Q: The target is thioredoxin from a candidate division WOR-3 bacterium.

Target sequence: MILYLFGNQNCDICKKILEKLRYYKENFNKDIEIIYFDTETPDGMAEACFYDVWDIPQVILMKDGKIIKRWQKTAPTFEELNQLWKS

Starting nanobody, numbered sequentially along the chain: EVQLVESGGGLVQAGGFLRLSCELRGSIEDSGIEAWFRQAPGKEREFVAGMGQNGFYAEFVKGRFTISRDNAKSTVYLQMSSLKPEDTAIYFCARGLRRIPPLLEERFSYWGRGTQVTVSS

Here is the predicted structure of the unmutated complex.
Amino acid sequence: MILYLFGNQNCDICKKILEKLRYYKENFNKDIEIIYFDTETPDGMAEACFYDVWDIPQVILMKDGKIIKRWQKTAPTFEELNQLWKS
Amino acid sequence: EVQLVESGGGLVQAGGFLRLSCELRGSIEDSGIEAWFRQAPGKEREFVAGMGQNGFYAEFVKGRFTISRDNAKSTVYLQMSSLKPEDTAIYFCARGLRRIPPLLEERFSYWGRGTQVTVSS
């Protein structure tokens, strides 16, 4: 499973979500991968365009190359992540 | 099978205008994402603008470029204004499909041949 986070440096909520996801990885599931896309960069905006991310922050859970779930302006709970990891 | 055909490039003075066109030819069966990328000599290809449900723009555009779509003509346009010498590049039209799981390294799998834009000072 891979978590995509779309955000930028001017977004305090984005920073808090990134910290929460990193805490989850470190303390509950070190095998999860977190990829941050900075929408202020051309590469990050290309990804936002591809995944149709209109507003930040957005978290997208990827599994086997497919979108499983999106969270807009919020992070998944640790319980949600644990359940989605096991399924 | 889709083919992307760019047109509208050329030589223009700084401050000038160009409109690039990307015609989609062949079987256009699914919703896709069309985008413009550019590549200057010795530099990596970079995202300029893309057309999902609405326009997405790289920050260096700063309101100078507008992307639009004419579905009746199967054509995506990039209206460029306030052109700068730094905008000199080959501009490529690209298309990505969300239906097929993309490899992490490549989201856009269909590419045109490119059209040269040269902005003189």
């Amino acid at each position: 499973m891979i978590l995509y986070l779309f955000g930028n440096q001017n977004c305090d909520i984005c920073k808090k979500i990134l910290e929460k996801l990193r805490y989850y990885k470190e303390n509950f599931n070190k095998d999860i991968e977190i990829i941050y896309f900075d929408t202020e960069t051309p590469d990050g905006m290309a990804e936002a365009c591809f995944y149709d991310v209109w507003d930040i922050p957005q978290v997208i859970l990827m599994k086997d190359g497919k979108i499983i779930k999106r969270w807009q302006k919020t992070a998944p709970t640790f319980e949600e992540l644990n359940q989605l990891w096991k399924s | 099978e889709v083919q992307l055909v760019e047109s509208g490039g050329g030589l223009v003075q700084a401050g000038g205008f160009l409109r690039l066109s990307c015609e989609l030819r062949g079987s256009i069966e699914d919703s896709g994402i069309e985008a413009w990328f550019r590549q200057a000599p010795g530099k990596e290809r970079e995202f300029v603008a893309g057309m999902g449900q609405n326009g997405f723009y790289a920050e260096f555009v700063k309101g100078r470029f507008t992307i639009s779509r004419d579905n009746a003509k199967s054509t995506v346009y990039l209206q460029m204004s306030s052109l700068k010498p730094e905008d000199t590049a080959i501009y490529f039209c690209a298309r990505g499909l969300r239906r097929i799981p993309p490899l992490l390294e490549e989201r856009f799998s269909y590419w045109g041949r490119g059209t040269q834009v040269t902005v003189s000072s």

A: The structures and changes in binding discussed here all come from computation, and none has been measured.

Q: The first step makes the swaps G55->Y and F56->D in the binder's CDR2. G55 has no steady target contact, while F56 packs against the target's M45, A48, C49, D52, V53 and W54. What happens?

A: The variant is expected to be a far weaker binder, with no reliable pose. A charged aspartate probably suits this mostly nonpolar patch poorly, though replacing the flexible glycine could also matter.

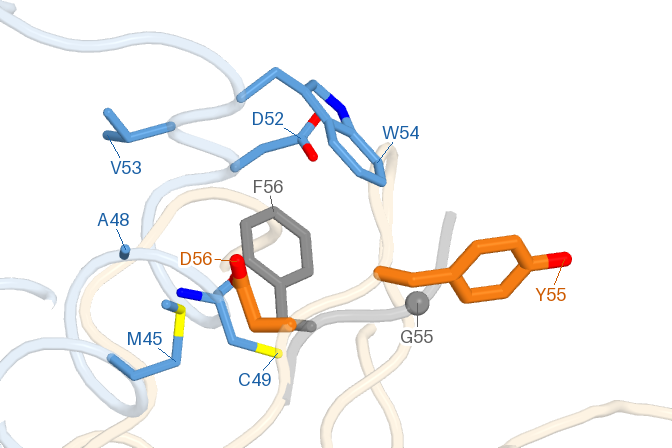
G55->Y and F56->D on the earlier pose, near target M45, C49 and W54, with old side chains gray, new ones orange and target residues blue. Throughout, dashed lines are the polar contacts of just the one model drawn; a bond that most other predictions lack is treated as absent in the text.

Q: What about F56->L with Y57->S? F56 covers that same patch, and Y57 grazes the target's M45.

A: Again a far weaker binder is expected, and the prediction cannot place it with confidence. Leucine is nonpolar but may not fill the space of a flat ring. The loss of Y57 could equally be responsible.

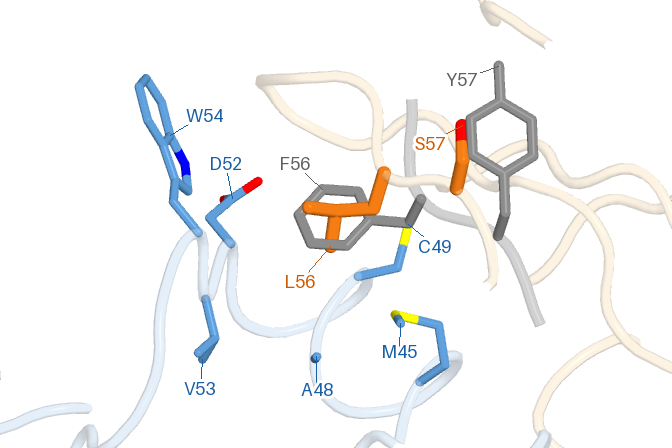
F56->L and Y57->S near target M45, C49 and W54.

Q: Next come I33->F in CDR1 and Q53->W in CDR2. I33 brushes the target's C49 and F50, and Q53 rests against its W54.

A: This pair is expected to make a much weaker binder, without a dependable pose. Either large ring may crowd the interface.

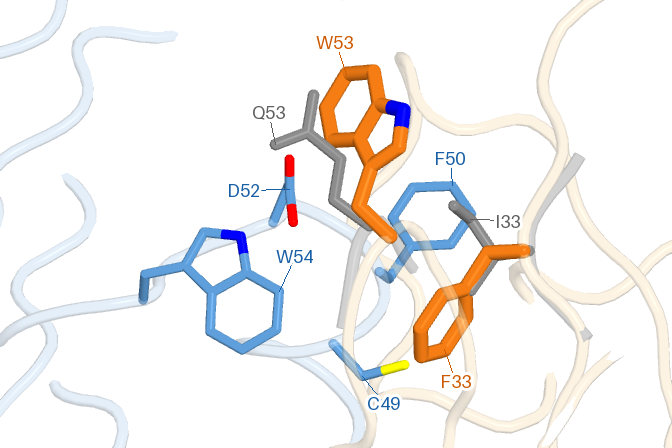
I33->F and Q53->W on the earlier pose, near target C49, F50, D52 and W54.

Q: In CDR3, L104 packs against I35 on a target strand. How does L104->W fare?

A: It is expected to bind about as well as before, so the starting design stays. W104 makes no steady contact, and the binder's Q53 stops packing against target W54. Neither lost contact seems essential.

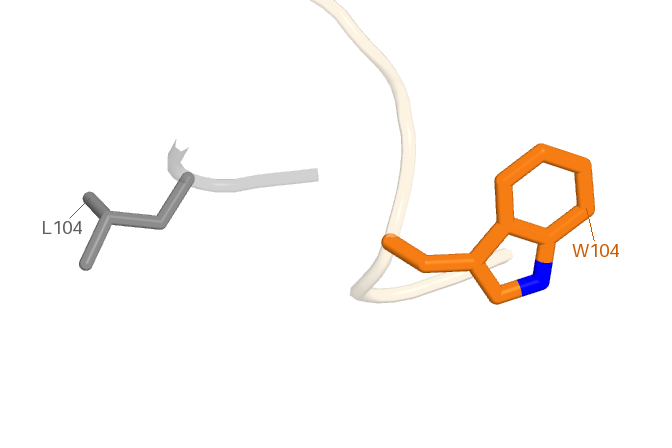
L104->W, with the old binder laid onto the new pose.

Q: G96 and L97, also in CDR3, each lightly touch the target's F50. What do G96->R and L97->G do?

A: They are expected to give a far weaker binder, and no convincing pose emerges. Adding bulk at one position and removing it at the next may disturb the base of the loop.

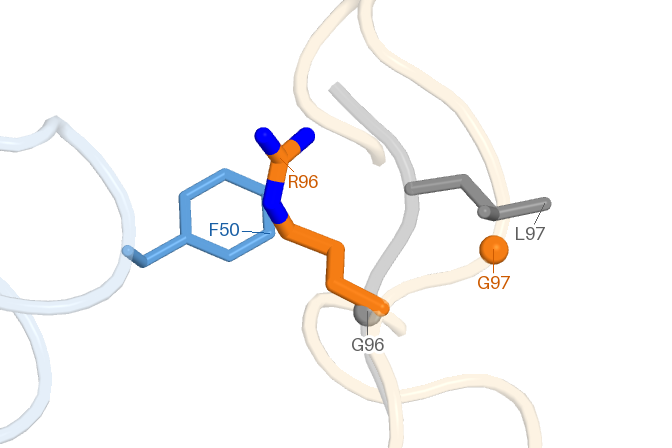
G96->R and L97->G on the earlier pose, beside target F50.

Q: The binder's P102 packs against F50 on the target's helix. And if the swap is P102->L?

A: That is expected to be a stronger binder, and it becomes the best design so far. L102 still packs against F50, while Q53 loses its packing on target W54. Leucine may fit the ring better, or removing proline may let CDR3 relax.

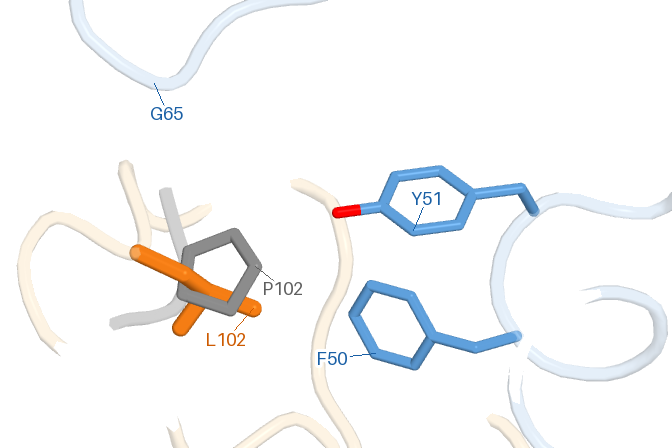
P102->L near target F50, Y51 and G65.

Q: With L102 in place, the next step combines G32->V and Q53->R. G32 in CDR1 has no steady contact, and Q53 now only skims the target's D52.

A: The expectation is a weaker binder. R53 gains a backbone hydrogen bond to D52, and V32 finds no lasting partner. The binder's R98 and L102 both stop packing against target F50, which may outweigh the new bond.

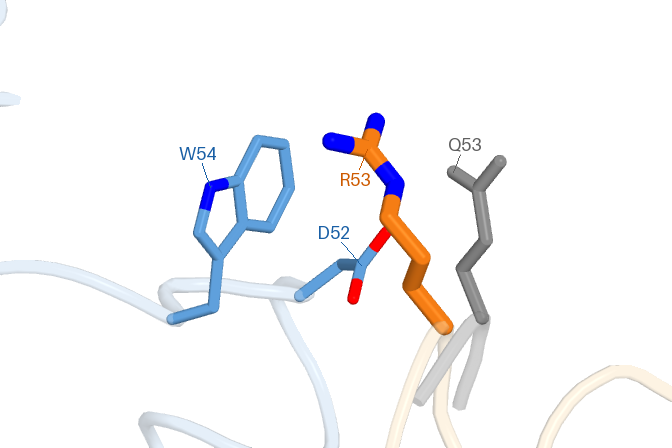
Q53->R near target D52 and W54.

Q: What does L104->W do in the L102 design, where L104 has no steady target contact?

A: Here it is expected to make a weaker binder. W104 only grazes the target's E47, and L102 comes away from F50. The same swap made little difference earlier, so its effect seems to depend on the rest of the loop.

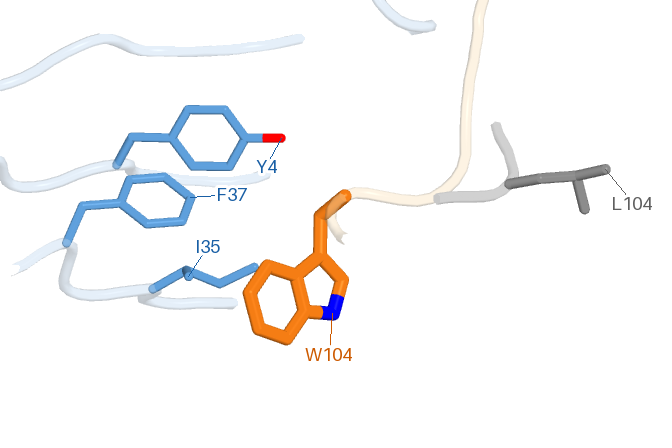
L104->W, with the old binder laid onto the new pose, near target Y4, I35 and F37.

Q: Now take F56->S, P101->Q and R107->L. F56 sits on its usual patch, and P101 brushes the target's D64 and G65. R107 hydrogen-bonds to target Y4 and Y51, packs against E47, F50 and Y51, and forms a salt bridge with E47.

A: A far weaker binder is expected, with no trustworthy pose. Serine cannot cover the nonpolar patch, and leucine cannot form a salt bridge. Either loss might be enough.

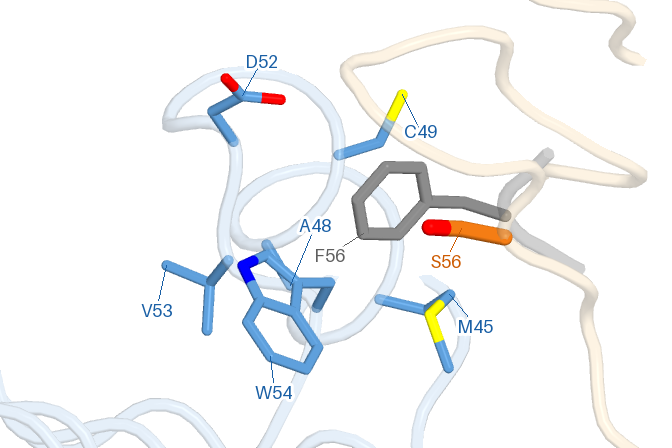
F56->S near target M45, C49 and W54.

Q: How about F56->P, L102->F and L103->W? F56 has the same partners, L102 lies against target F50, and L103 has no steady contact.

A: This variant also lacks a reliable pose and is expected to be a much weaker binder. Proline removes the ring and constrains the CDR2 backbone, a plausible cause, although the bulkier CDR3 may contribute.

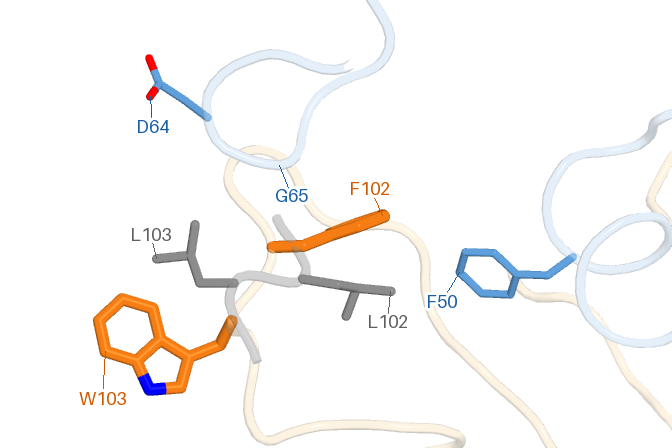
L102->F and L103->W on the earlier pose, near target F50, D64 and G65.

Q: What does G32->V do alone, given that the glycine makes no steady contact?

A: By itself it is expected to yield a weaker binder. V32 makes no steady contact either. The binder's N54 gains packing against target W54, while R98 loses it against F50. The effect looks indirect, perhaps because CDR1 needs glycine's flexibility, and it could account for the earlier result with Q53->R.

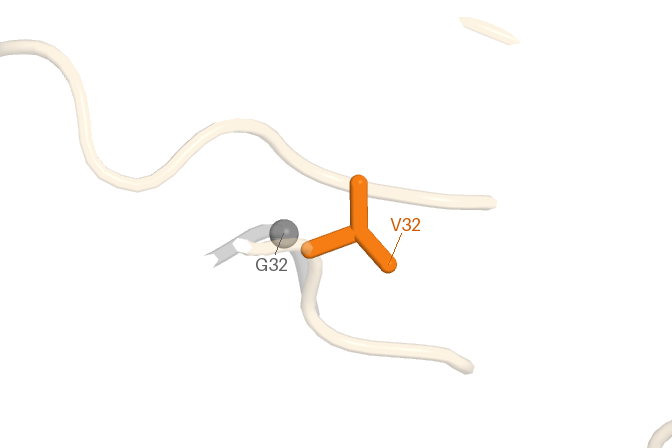
The G32->V swap in close-up.

Q: The next step joins G52->N in CDR2 with L102->T and L104->W. G52 just reaches the target's C49, L102 packs against F50, and L104 has no steady contact.

A: Together they are expected to make a stronger binder, and all are carried into the new best design so far. N52 hydrogen-bonds to the backbone of target C49 and F50 and packs against D52. The binder's N54 gains hydrogen bonds to D52, and its E59 packs against target E40. T102 and W104 make no steady contact, and R98 stops packing against F50.

An asparagine amide suits the exposed backbone at a helix end, so N52 is a plausible source of the gain, but no variant isolates it.

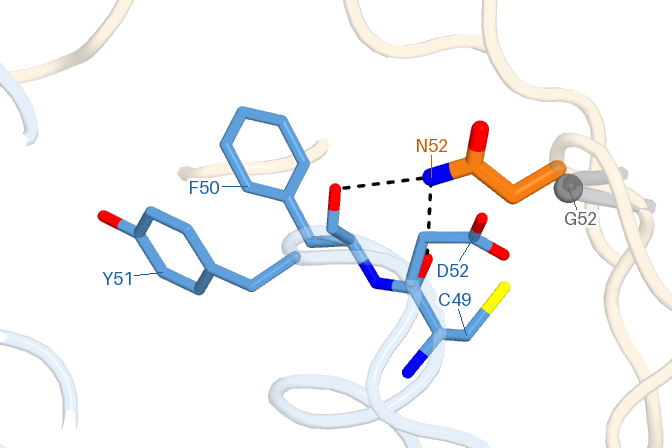
G52->N near target C49, F50, Y51 and D52.

Q: From that design, what about Y57->R? The tyrosine has only a glancing contact with target M45.

A: It is expected to be a far weaker binder. R57 has no steady contact, and the pose shifts. N52 gains a hydrogen bond to target D52 but loses its packing there and its bond to the F50 backbone. The binder's F47 leaves C49, while its I33 meets C49 and its A58 meets M45. Y57 may support CDR2 from within, which would also fit the result with Y57->S.

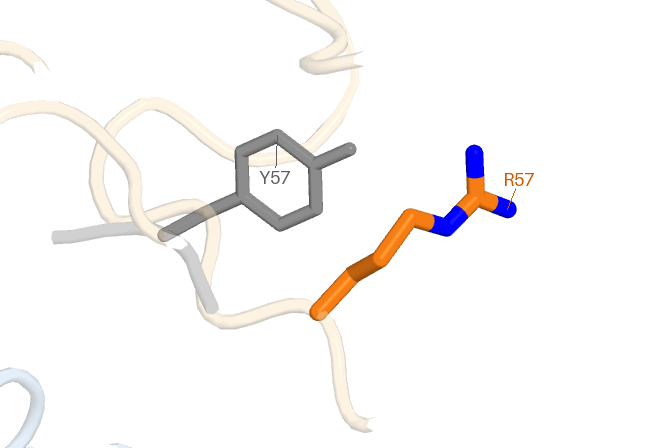
Y57->R, with the old binder laid onto the new pose.

Q: The binder's G50 in CDR2 lightly touches target C49, and its L97 lightly touches F50. What follows from G50->Q and L97->F?

A: The pair is expected to give a much weaker binder that cannot be placed reliably. Both swaps add bulk close to the target's helix, where there may be no room.

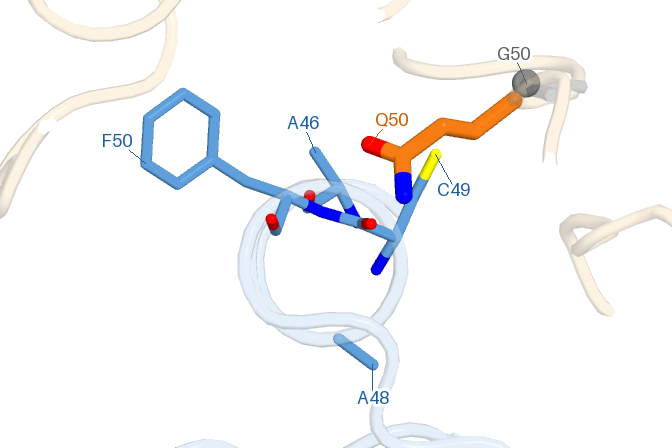
G50->Q and L97->F on the earlier pose, near target A46, A48, C49 and F50.

Q: And L97->V with P101->T? L97 grazes target F50, and P101 now packs against it.

A: That combination is expected to be a weaker binder. V97 still grazes F50, but T101 has no steady contact, and the binder's I100 loses its packing against target I67. Proline may hold the loop against the target, though the valine's share is unknown.

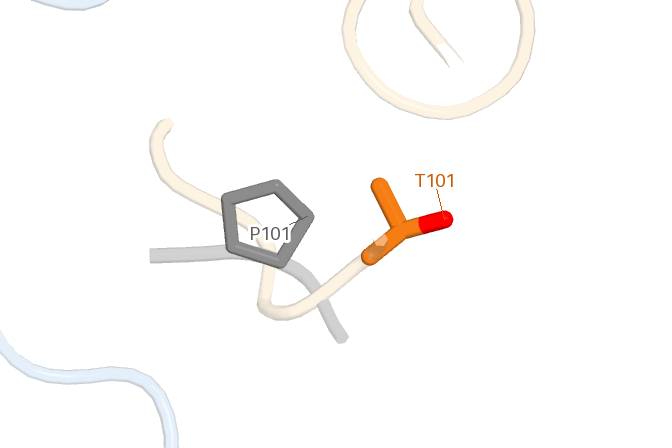
P101->T, with the old binder laid onto the new pose.

Q: Then come I33->A and T102->R. I33 now packs against target F50, and T102 has no steady contact.

A: The result is expected to be a stronger binder, and both swaps enter the best design so far. A33 packs against target C49, Q53 gains a backbone hydrogen bond to D52, and R102 makes no steady contact. A smaller residue at position 33 may let the binder sit closer, consistent with the earlier result for I33->F, but neither swap appears alone.

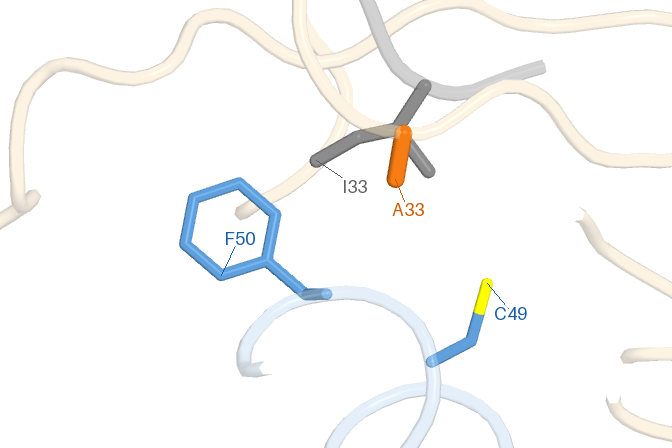
I33->A beside target C49 and F50.

Q: The neighboring E34 in CDR1 only brushes target C49. How does E34->P turn out?

A: It is expected to be a far weaker binder, with no dependable pose. So light a contact hardly explains that. Proline lacks a backbone NH and may disrupt the nanobody's own structure here.

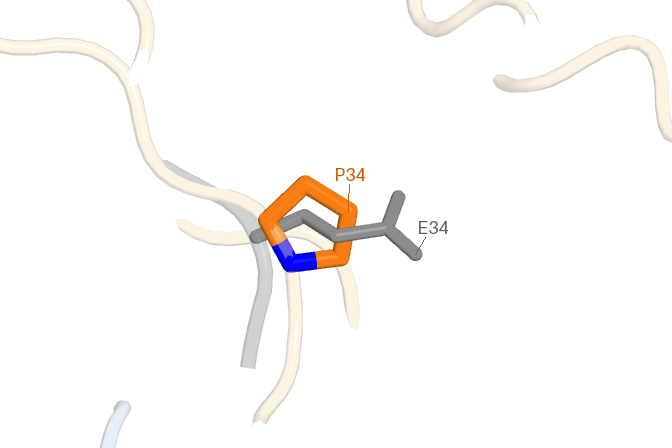
E34->P laid onto the earlier pose.

Q: What about F56->K, E59->P and R107->I? F56 still covers its patch, E59 packs against target E40, and R107 packs against E47 and F50 and keeps its salt bridge to E47.

A: Expect a far weaker binder, again with no credible pose. The swaps put a charge on the nonpolar patch, constrain the backbone and remove the salt bridge, and any of these could be responsible.

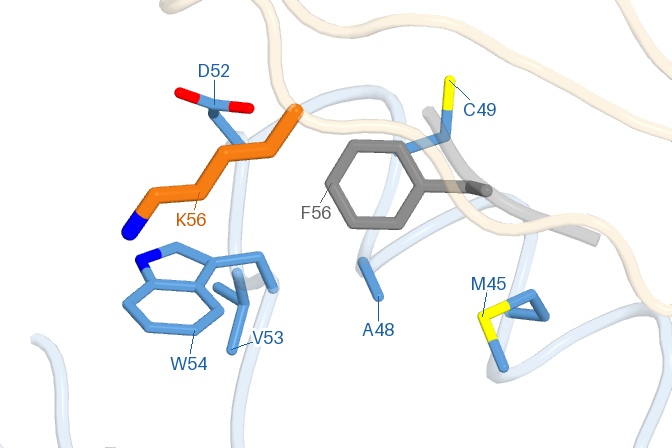
F56->K on the earlier pose, near target M45, C49 and W54.

Q: Which design is best overall?

A: The one carrying I33->A, G52->N, P102->R and L104->W. It is expected to be a far stronger binder than the starting design, and its interface is predicted with confidence.

Final sequence: EVQLVESGGGLVQAGGFLRLSCELRGSIEDSGAEAWFRQAPGKEREFVAGMNQNGFYAEFVKGRFTISRDNAKSTVYLQMSSLKPEDTAIYFCARGLRRIPRLWEERFSYWGRGTQVTVSS

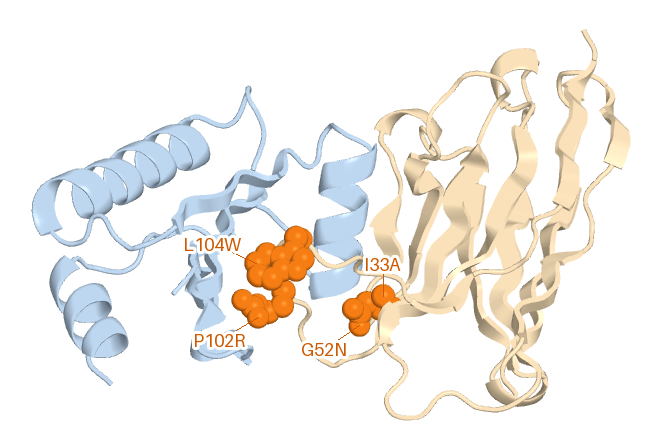
The final complex, with the target pale blue, the binder pale orange and the side chains that differ from the start as orange spheres.

Q: What does this target want from a binder?

A: The predictions favor nonpolar cover for the target's helix and the loop after it. The binder's F56 spans the patch from M45 to W54, and its framework F37, F47 and F60 cover P42, M45, A46 and C49 between them. Every variant lacking F56 is predicted to be far weaker, although each carries other swaps too.

At the helix end, the favored design has compact polar side chains: N52 bonds to the backbone of target C49 and F50, while Q53 and N54 engage D52. A small A33 sits against C49. In CDR3, nonpolar I100 packs against target Y51, M62, G65 and I67, P101 against F50, and L103 against Y4 and I35, while the positive R107 pairs with E47. R102 and W104 make no steady contact, so their individual value is uncertain.

The predictions argue against valine at binder position 32, proline at 34 and arginine at 57, even though the original residues have little or no target contact. Less firmly, because the swaps come in pairs, they also disfavor added bulk at positions 33, 50 and 96, close to the target's helix.